User: Which surface of the target does this nanobody cover? The target is a Rap1a immunity protein domain-containing protein from Rhodobacterales.

Target sequence: MSAICAIYPQESAAEGFTGSEFTEWSEAGQNNYIETSVTMAGMVFSQTHPSVATCINYWYFASASGDSEVKMIRDTVEQYNTAHPSGVILAVILRECPLDS

Starting nanobody: QVQLVESGGGLVQAGGSLRLSCAASGFTDPVWRMEWYRQAPGKEREGVAGIYGNGHGTRYADSVKGRFTISRDNAKNTVYLQMNSLKPEDTAVYYCNVETLTDSLVFIDYWGQGTQVTVSA

Co-folded model of the target and the binder:
């Protein structure tokens, strides 16, 4: 039964936790959320799309400019602040590390 | 209708400078990032420089750091690439790329037609 998958229509997702609420958090809280989200994505992709997980390591974790990637992601969540922050973070991850990479 | 018009290419001697422009119009979604790419004969297209639409941050390929500068004029919706200390290996067709992100979190790419840069020894 796929009823659980059907409980997230586009309009309902827009009424839940959004970037506008996220931007009110402390910077430390925002950074922790982003770090946790990217880590979780890397763990999932390591099992489903290993090349994406490898790309995330090079792009996000191994970069000497990791602070600038976190800042760019935070700024993107703020720019698209009616969306769920995890959705924005995932979109950026897949833009930088496409599924067929 | 979305349009990207590159200009500023040409022939220049090694050590010289050029300034590329990309005038962008017709977007219905916010611009997320504007980039310059280049493609030399027989090579794959490669990223050169990028600037984010909210004005935060620039990034450069290692081969151009310190020589090229990307900038943006939001009032004219135009991105620039200042290319200094040009080398023959910078010879390529340079393409403007604009990336928009929709409210549904879908990235859309737009590409210009390209402008030729030729650097003679």
């Amino acid at each position: 039964m796929s009823a659980i998958c059907a409980i997230y229509p586009q309009e309902s997702a827009a009424e839940g936790f959004t970037g506008s609420e996220f931007t009110e958090w402390s910077e430390a809280g925002q950074n922790n959320y982003i770090e946790t989200s990217v880590t979780m994505a890397g763990m999932v992709f390591s099992q489903t799309h290993p090349s994406v997980a490898t790309c995330i390591n090079y792009w996000y974790f191994a970069s000497a400019s990791g602070d600038s990637e976190v800042k760019m992601i935070r700024d993107t969540v703020e720019q698209y602040n009616t969306a769920h922050p995890s959705g924005v973070i995932l979109a950026v991850i897949l833009r930088e590390c496409p599924l067929d990479s | 209708q979305v349009q990207l018009v590159e200009s500023g290419g040409g022939l220049v001697q090694a050590g010289g400078s050029l300034r590329l422009s990309c005038a962008a119009s017709g977007f219905t979604d916010p611009v997320w990032r504007m980039e310059w790419y280049r493609q030399a004969p027989g090579k794959e297209r490669e990223g050169v420089a990028g600037i984010y639409g909210n004005g935060h941050g620039t990034r450069y390929a290692d081969s151009v750091k310190g020589r090229f500068t990307i900038s943006r004029d939001n009032a004219k919706n135009t991105v620039y690439l200042q290319m200094n200390s040009l080398k023959p290996e910078d010879t390529a067709v340079y393409y403007c790329n604009v990336e928009t992100l929709t409210d549904s979190l879908v990235f859309i790419d737009y590409w210009g037609q390209g402008t030729q840069v030729t650097v003679s020894a």

Advisor: It covers a mostly helical face, where the target's M72, Y80, V88, A91 and V92 offer nonpolar surface among the charged D75, R95 and E96. All three of the binder's CDR loops take part. Every structure and binding effect described here is computed, and none is measured in a laboratory. Numbering is sequential along each chain and follows no antibody scheme. Each candidate is compared with the template, the best design so far.

User: What does G50S do in the binder's CDR2?

Advisor: G50 has no steady contact with the target. The edit is predicted to strengthen binding, so this candidate becomes the template. Serine makes no steady contact either, but elsewhere binder N54 gains a hydrogen bond to target D75, and binder P30 and W32 settle against target Q79 and M72, respectively. Some contacts go, including binder V31's backbone hydrogen bond to target Q79. The benefit is probably indirect, perhaps through how CDR2 sits.

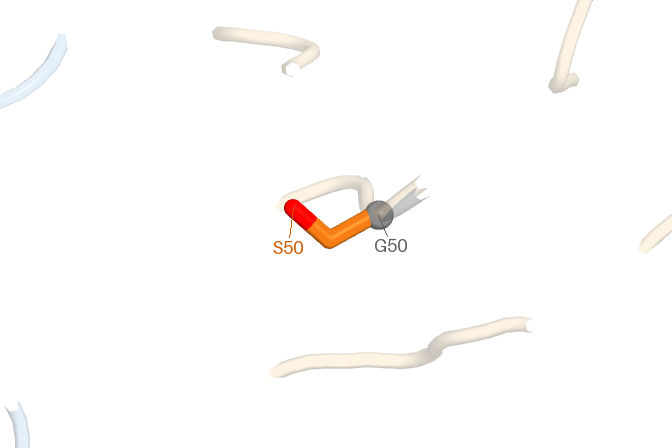
G50S with the old binder laid onto the new pose, the old residue gray and the new one orange; target residues, blue in close-ups, are too distant to appear. Here and below, any dashes link polar atoms that lie close in one sampled model; the description keeps to bonds found in a majority of the models.

User: With S50 in place, what about D109W in CDR3?

Advisor: D109 forms a salt bridge with target R95. Tryptophan is predicted to weaken binding. It lies against R95, while binder E99 loses its own packing there. Aromatic contact apparently cannot repay the lost charge pair.

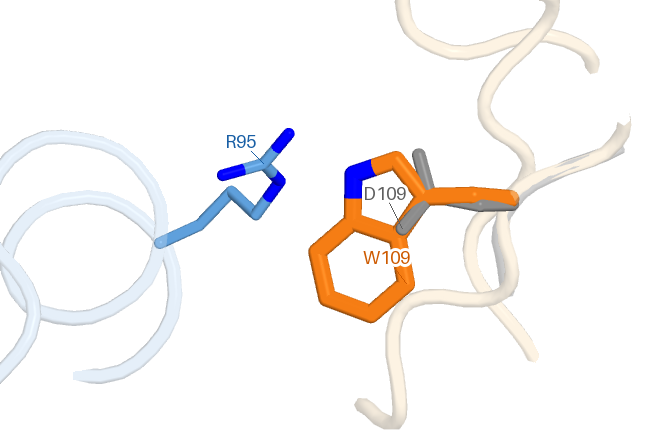
D109W beside target R95.

User: How does D103E fare?

Advisor: D103, in CDR3, only grazes target Y80. Predicted binding is essentially unchanged, so the template keeps aspartate. Glutamate grazes Y80 too, and binder Y52 picks up contact with target E69. The extra length seems to find little to hold.

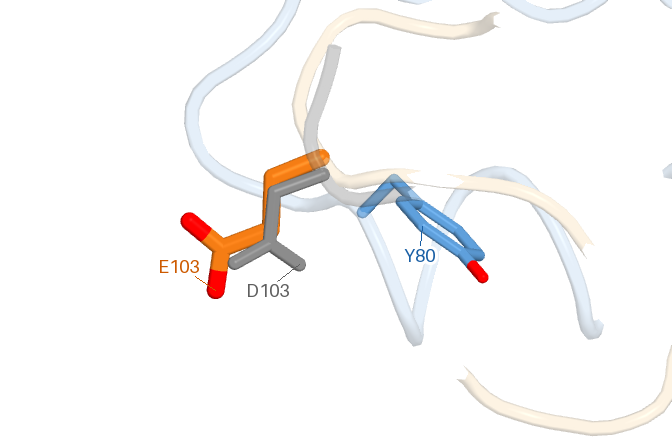
D103E near target Y80.

User: What happens with F107Y?

Advisor: F107 in CDR3 rests against target A91, V92 and R95. Adding the hydroxyl is predicted to weaken binding sharply. Tyrosine hydrogen-bonds to the A91 backbone and still meets A91 and R95, but loses V92. New contacts from binder W32 and Y52 to target E96 do not rescue it. This largely nonpolar patch likely fits a plain ring better.

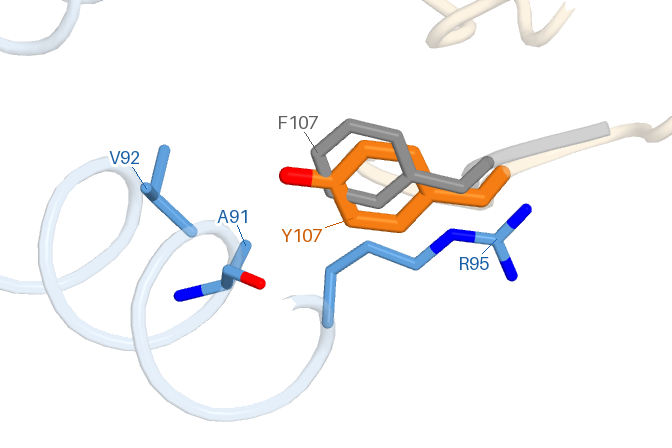
F107Y with target A91, V92 and R95.

User: And T102S?

Advisor: T102, also in CDR3, has only a glancing contact with target Y80. This candidate is predicted to weaken binding. Serine keeps that faint touch, while elsewhere contacts rearrange: binder L105 trades target Y80 for A83 and G87, and binder R59 loses a hydrogen bond to the backbone of target W59. Direct contacts do not explain the result; threonine's branching may help shape the loop.

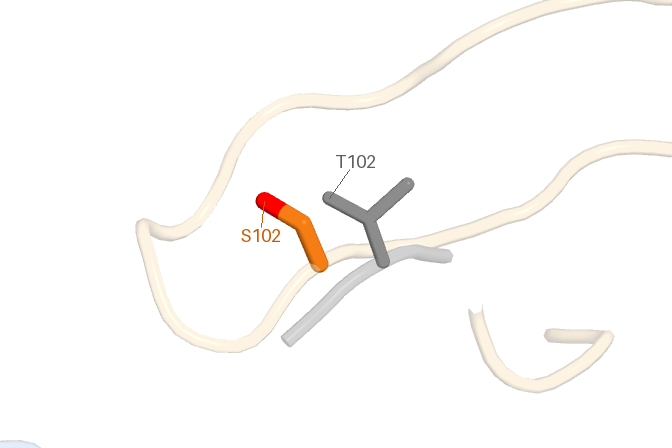
T102S, with no target residue near enough to draw.

User: What does N54I do in CDR2?

Advisor: N54 lies against target M72 and hydrogen-bonds to D75. Isoleucine is predicted to weaken binding. It touches target D75 and Q79, but its side chain cannot form hydrogen bonds, and binder H56 loses contact with target K71. A hydrocarbon is probably a poor partner for the D75 carboxylate.

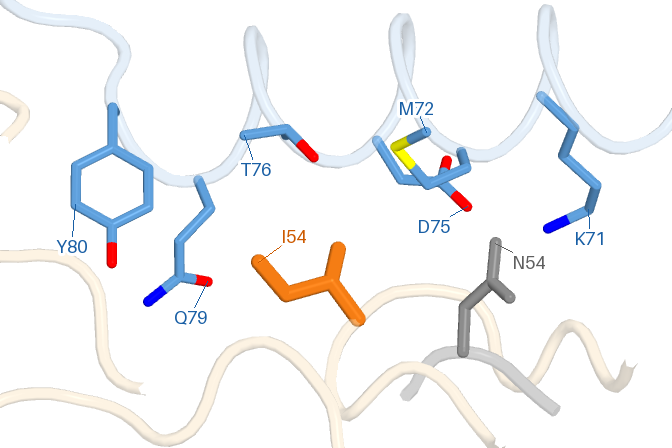
N54I among target K71, M72, D75, T76, Q79 and Y80.

User: How about Y52S in the same loop?

Advisor: Y52 hydrogen-bonds to target W59 and leans on M72. The edit is predicted to weaken binding greatly. No reliable bound arrangement emerges, so serine's contacts cannot be described. Removing the large ring plausibly deprives CDR2 of an important support.

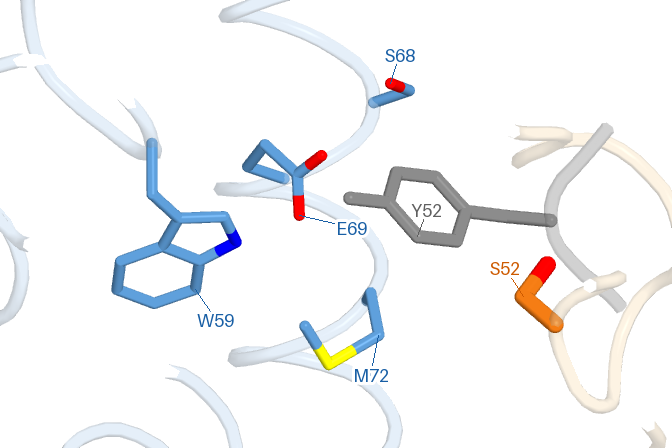
Y52S with target W59, S68, E69 and M72.

User: What comes of L101W?

Advisor: L101 in CDR3 nestles against target Y80 and hydrogen-bonds to it through the binder's backbone. Tryptophan here is predicted to weaken binding severely. The nanobody's placement becomes uncertain, so any explanation is tentative, but the indole may be too bulky for the space leucine fills.

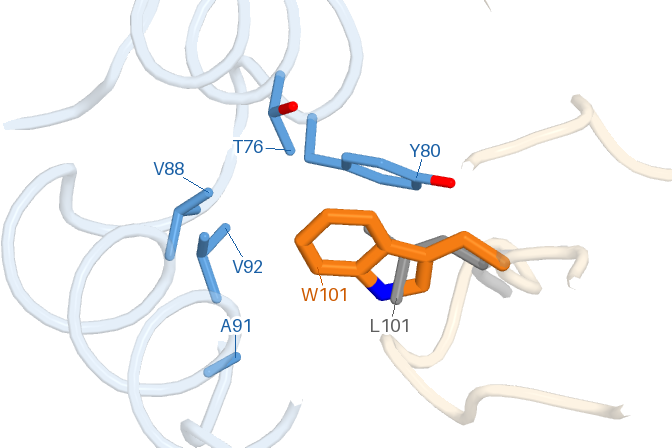
L101W with target T76, Y80, V88, A91 and V92.

User: And Y52N?

Advisor: This again replaces the tyrosine that meets target W59 and M72. It is predicted to weaken binding by a wide margin. Asparagine only brushes target M72 and D75, the nanobody shifts, and binder P30, H56 and R59 lose contacts. As with serine, a small polar group seems unable to replace the ring's reach and surface.

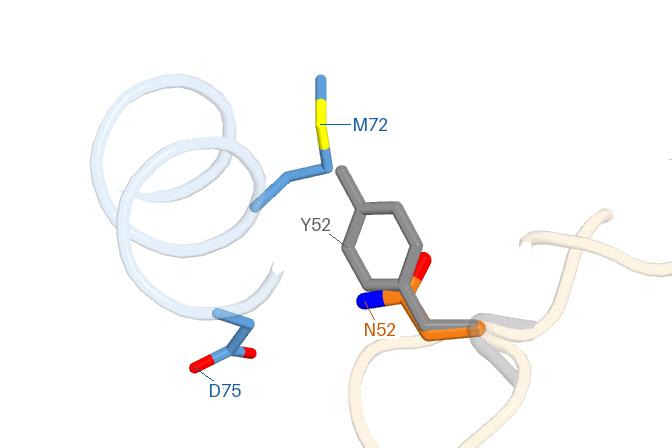
Y52N near target M72 and D75, with the old binder laid onto the new pose.

User: What about N54H?

Advisor: The template's asparagine touches target M72 and bonds to D75. Swapping in histidine is predicted to weaken binding. Although it can form hydrogen bonds, it finds no lasting target contact. Together with the isoleucine result, this suggests that the position needs a donor of suitable size and geometry.

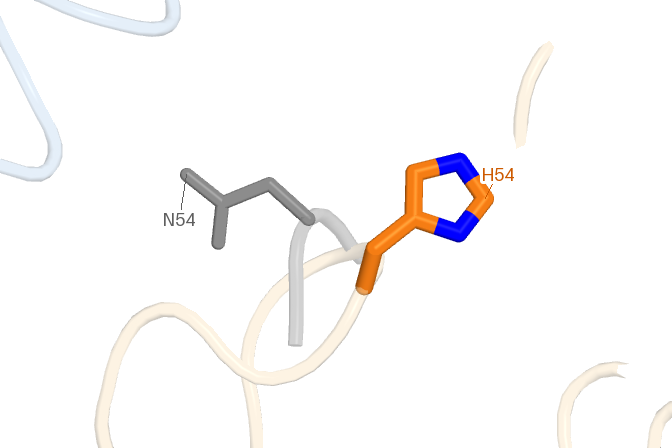
N54H with the old binder laid onto the new pose and no target residue close enough to show.

User: How does D103I compare with the template?

Advisor: D103 sits at the fringe of target Y80. Isoleucine is predicted to leave binding about the same and is not carried forward. It merely skims target Y80 and T82. Since glutamate is also tolerated, neither charge nor exact shape appears important here.

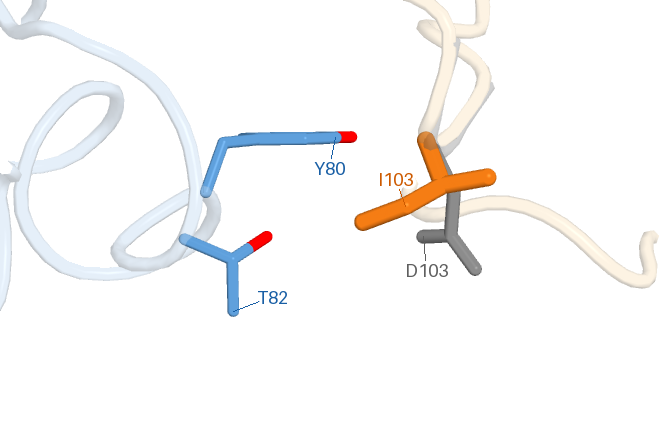
D103I near target Y80 and T82.

User: What does L105Y do?

Advisor: L105 in CDR3 contacts target Y80 and V88. The edit is predicted to weaken binding. Tyrosine spreads over target A83, G87 and V88 and hydrogen-bonds to the H84 backbone, but the nanobody moves. CDR1 gains contacts around target Q79 and Y80, while binder W32, N54 and H56 lose their links to target M72, D75 and K71, respectively. The larger side chain probably gains local contact at the expense of the wider fit.

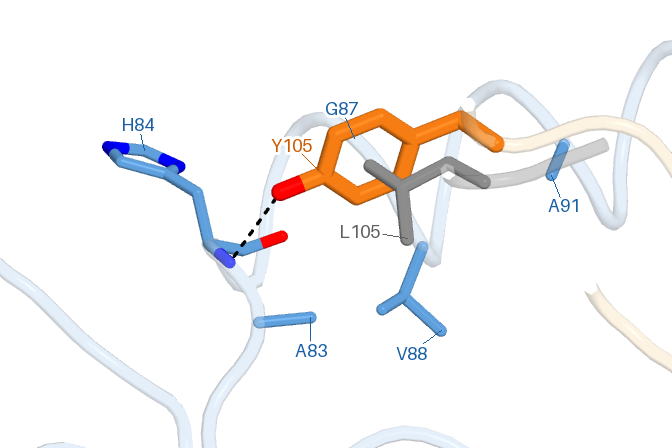
L105Y with target A83, H84, G87, V88 and A91, the old binder laid onto the new pose.

User: And E99N?

Advisor: E99 in CDR3 lies along target R95 and forms a salt bridge with it. Asparagine is predicted to weaken binding markedly. Shorter and neutral, it hardly reaches R95. Loss of the charge pair is the likely cause, perhaps made worse because the binder's positive R33 is also close to R95.

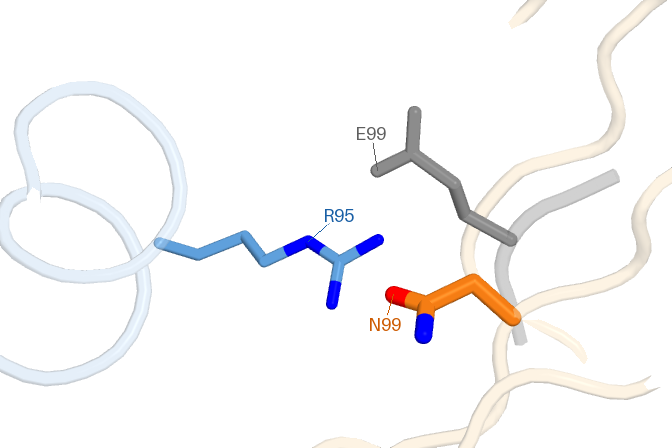
E99N beside target R95.

User: What happens with P30V in CDR1?

Advisor: P30 rests on target Q79. Valine is predicted to strengthen binding, and G50S/P30V becomes the template. V30 contacts target T76, Q79 and Y80, and its backbone hydrogen-bonds to Y80. Binder Y52 also gains packing against target S68 and E69 and a hydrogen bond to E69, though binder R59 and L105 let go of target W59 and Y80. Removing proline's ring frees the backbone and restores its NH, which may let the loop fit the surface more closely.

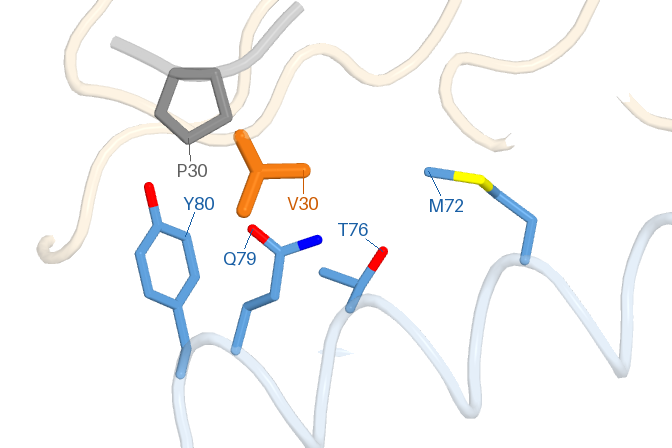
P30V with target M72, T76, Q79 and Y80.

User: On that template, what does N54D do?

Advisor: N54 still touches target M72 and hydrogen-bonds to D75. Aspartate is predicted to weaken binding substantially. It holds no steady contact, and binder Y52 loses target S68 and E69. Every replacement tried here gives up the D75 bond; this one probably adds repulsion between two negative charges.

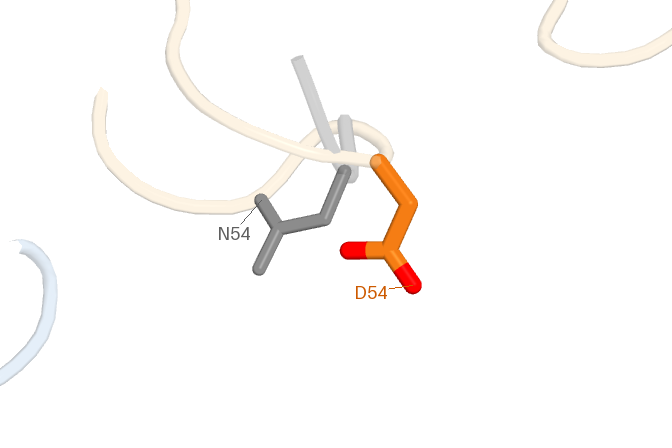
N54D with the old binder laid onto the new pose and no target residue within drawing range.

User: How does D109T fare?

Advisor: D109 pairs with the positive charge of target R95. The change is predicted to weaken binding. Threonine scarcely touches R95 and, like tryptophan, cannot form the salt bridge. That a small and a large replacement both suffer points to charge as the useful feature.

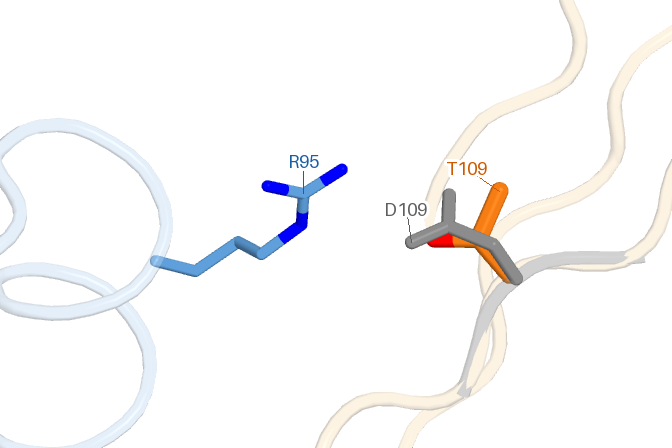
D109T beside target R95.

User: What about Y52I?

Advisor: In this template, Y52 lies across target S68, E69 and M72 and hydrogen-bonds to E69. Isoleucine is predicted to weaken binding greatly. It keeps only M72, the nanobody shifts, and binder N54 and H56 lose their target contacts. Hydrophobicity alone seems no more sufficient than the polarity of serine or asparagine.

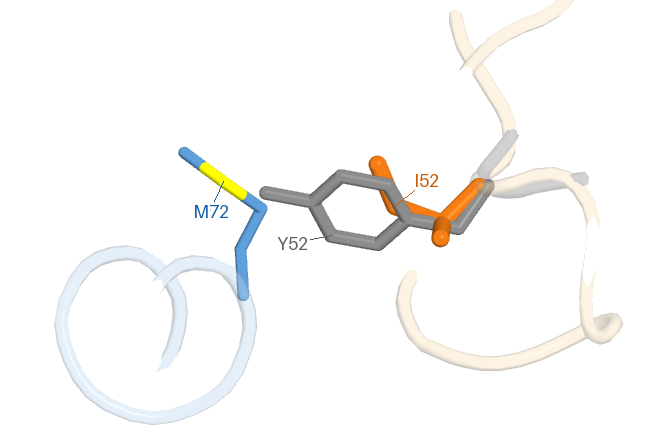
Y52I near target M72, with the old binder laid onto the new pose.

User: Which design is best overall?

Advisor: It is G50S/P30V. Together these edits are predicted to strengthen binding greatly over the starting nanobody, and the interface is modelled with confidence.

Its sequence: QVQLVESGGGLVQAGGSLRLSCAASGFTDVVWRMEWYRQAPGKEREGVASIYGNGHGTRYADSVKGRFTISRDNAKNTVYLQMNSLKPEDTAVYYCNVETLTDSLVFIDYWGQGTQVTVSA

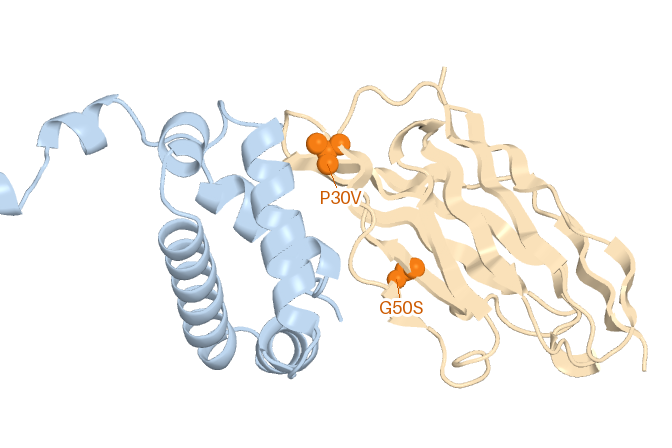
The whole complex, with the target pale blue, the binder pale orange and the side chains changed by G50S/P30V as orange spheres.

User: What does this target want from a binder?

Advisor: The predictions favor acidic side chains at binder positions 99 and 109 to meet target R95, alongside the salt bridge from binder R33 to target E96. They favor close-fitting nonpolar residues nearby: binder F107 on target A91, V92 and R95, binder L101 on target Y80, and binder L105 on target G87 and V88. Binder W32 covers target M72, I73 and V92, though no edit tests it or R33.

In CDR2, they favor tyrosine at 52, spanning target S68, E69 and M72, and asparagine at 54 as a neutral hydrogen-bond donor to target D75. Serine is preferred to glycine at binder position 50, apparently indirectly. In CDR1, valine is preferred to proline at 30, where it meets target T76, Q79 and Y80. Binder position 103 tolerates both replacements tried.

On the binder, the predictions argue against neutralizing the partners of target R95, removing the ring at 52, placing an acid at 54, trimming T102 to serine, or enlarging 101, 105 or 107 in the ways tried. A new hydrogen bond, as at 105 or 107, is not expected to help if it costs the fit already there.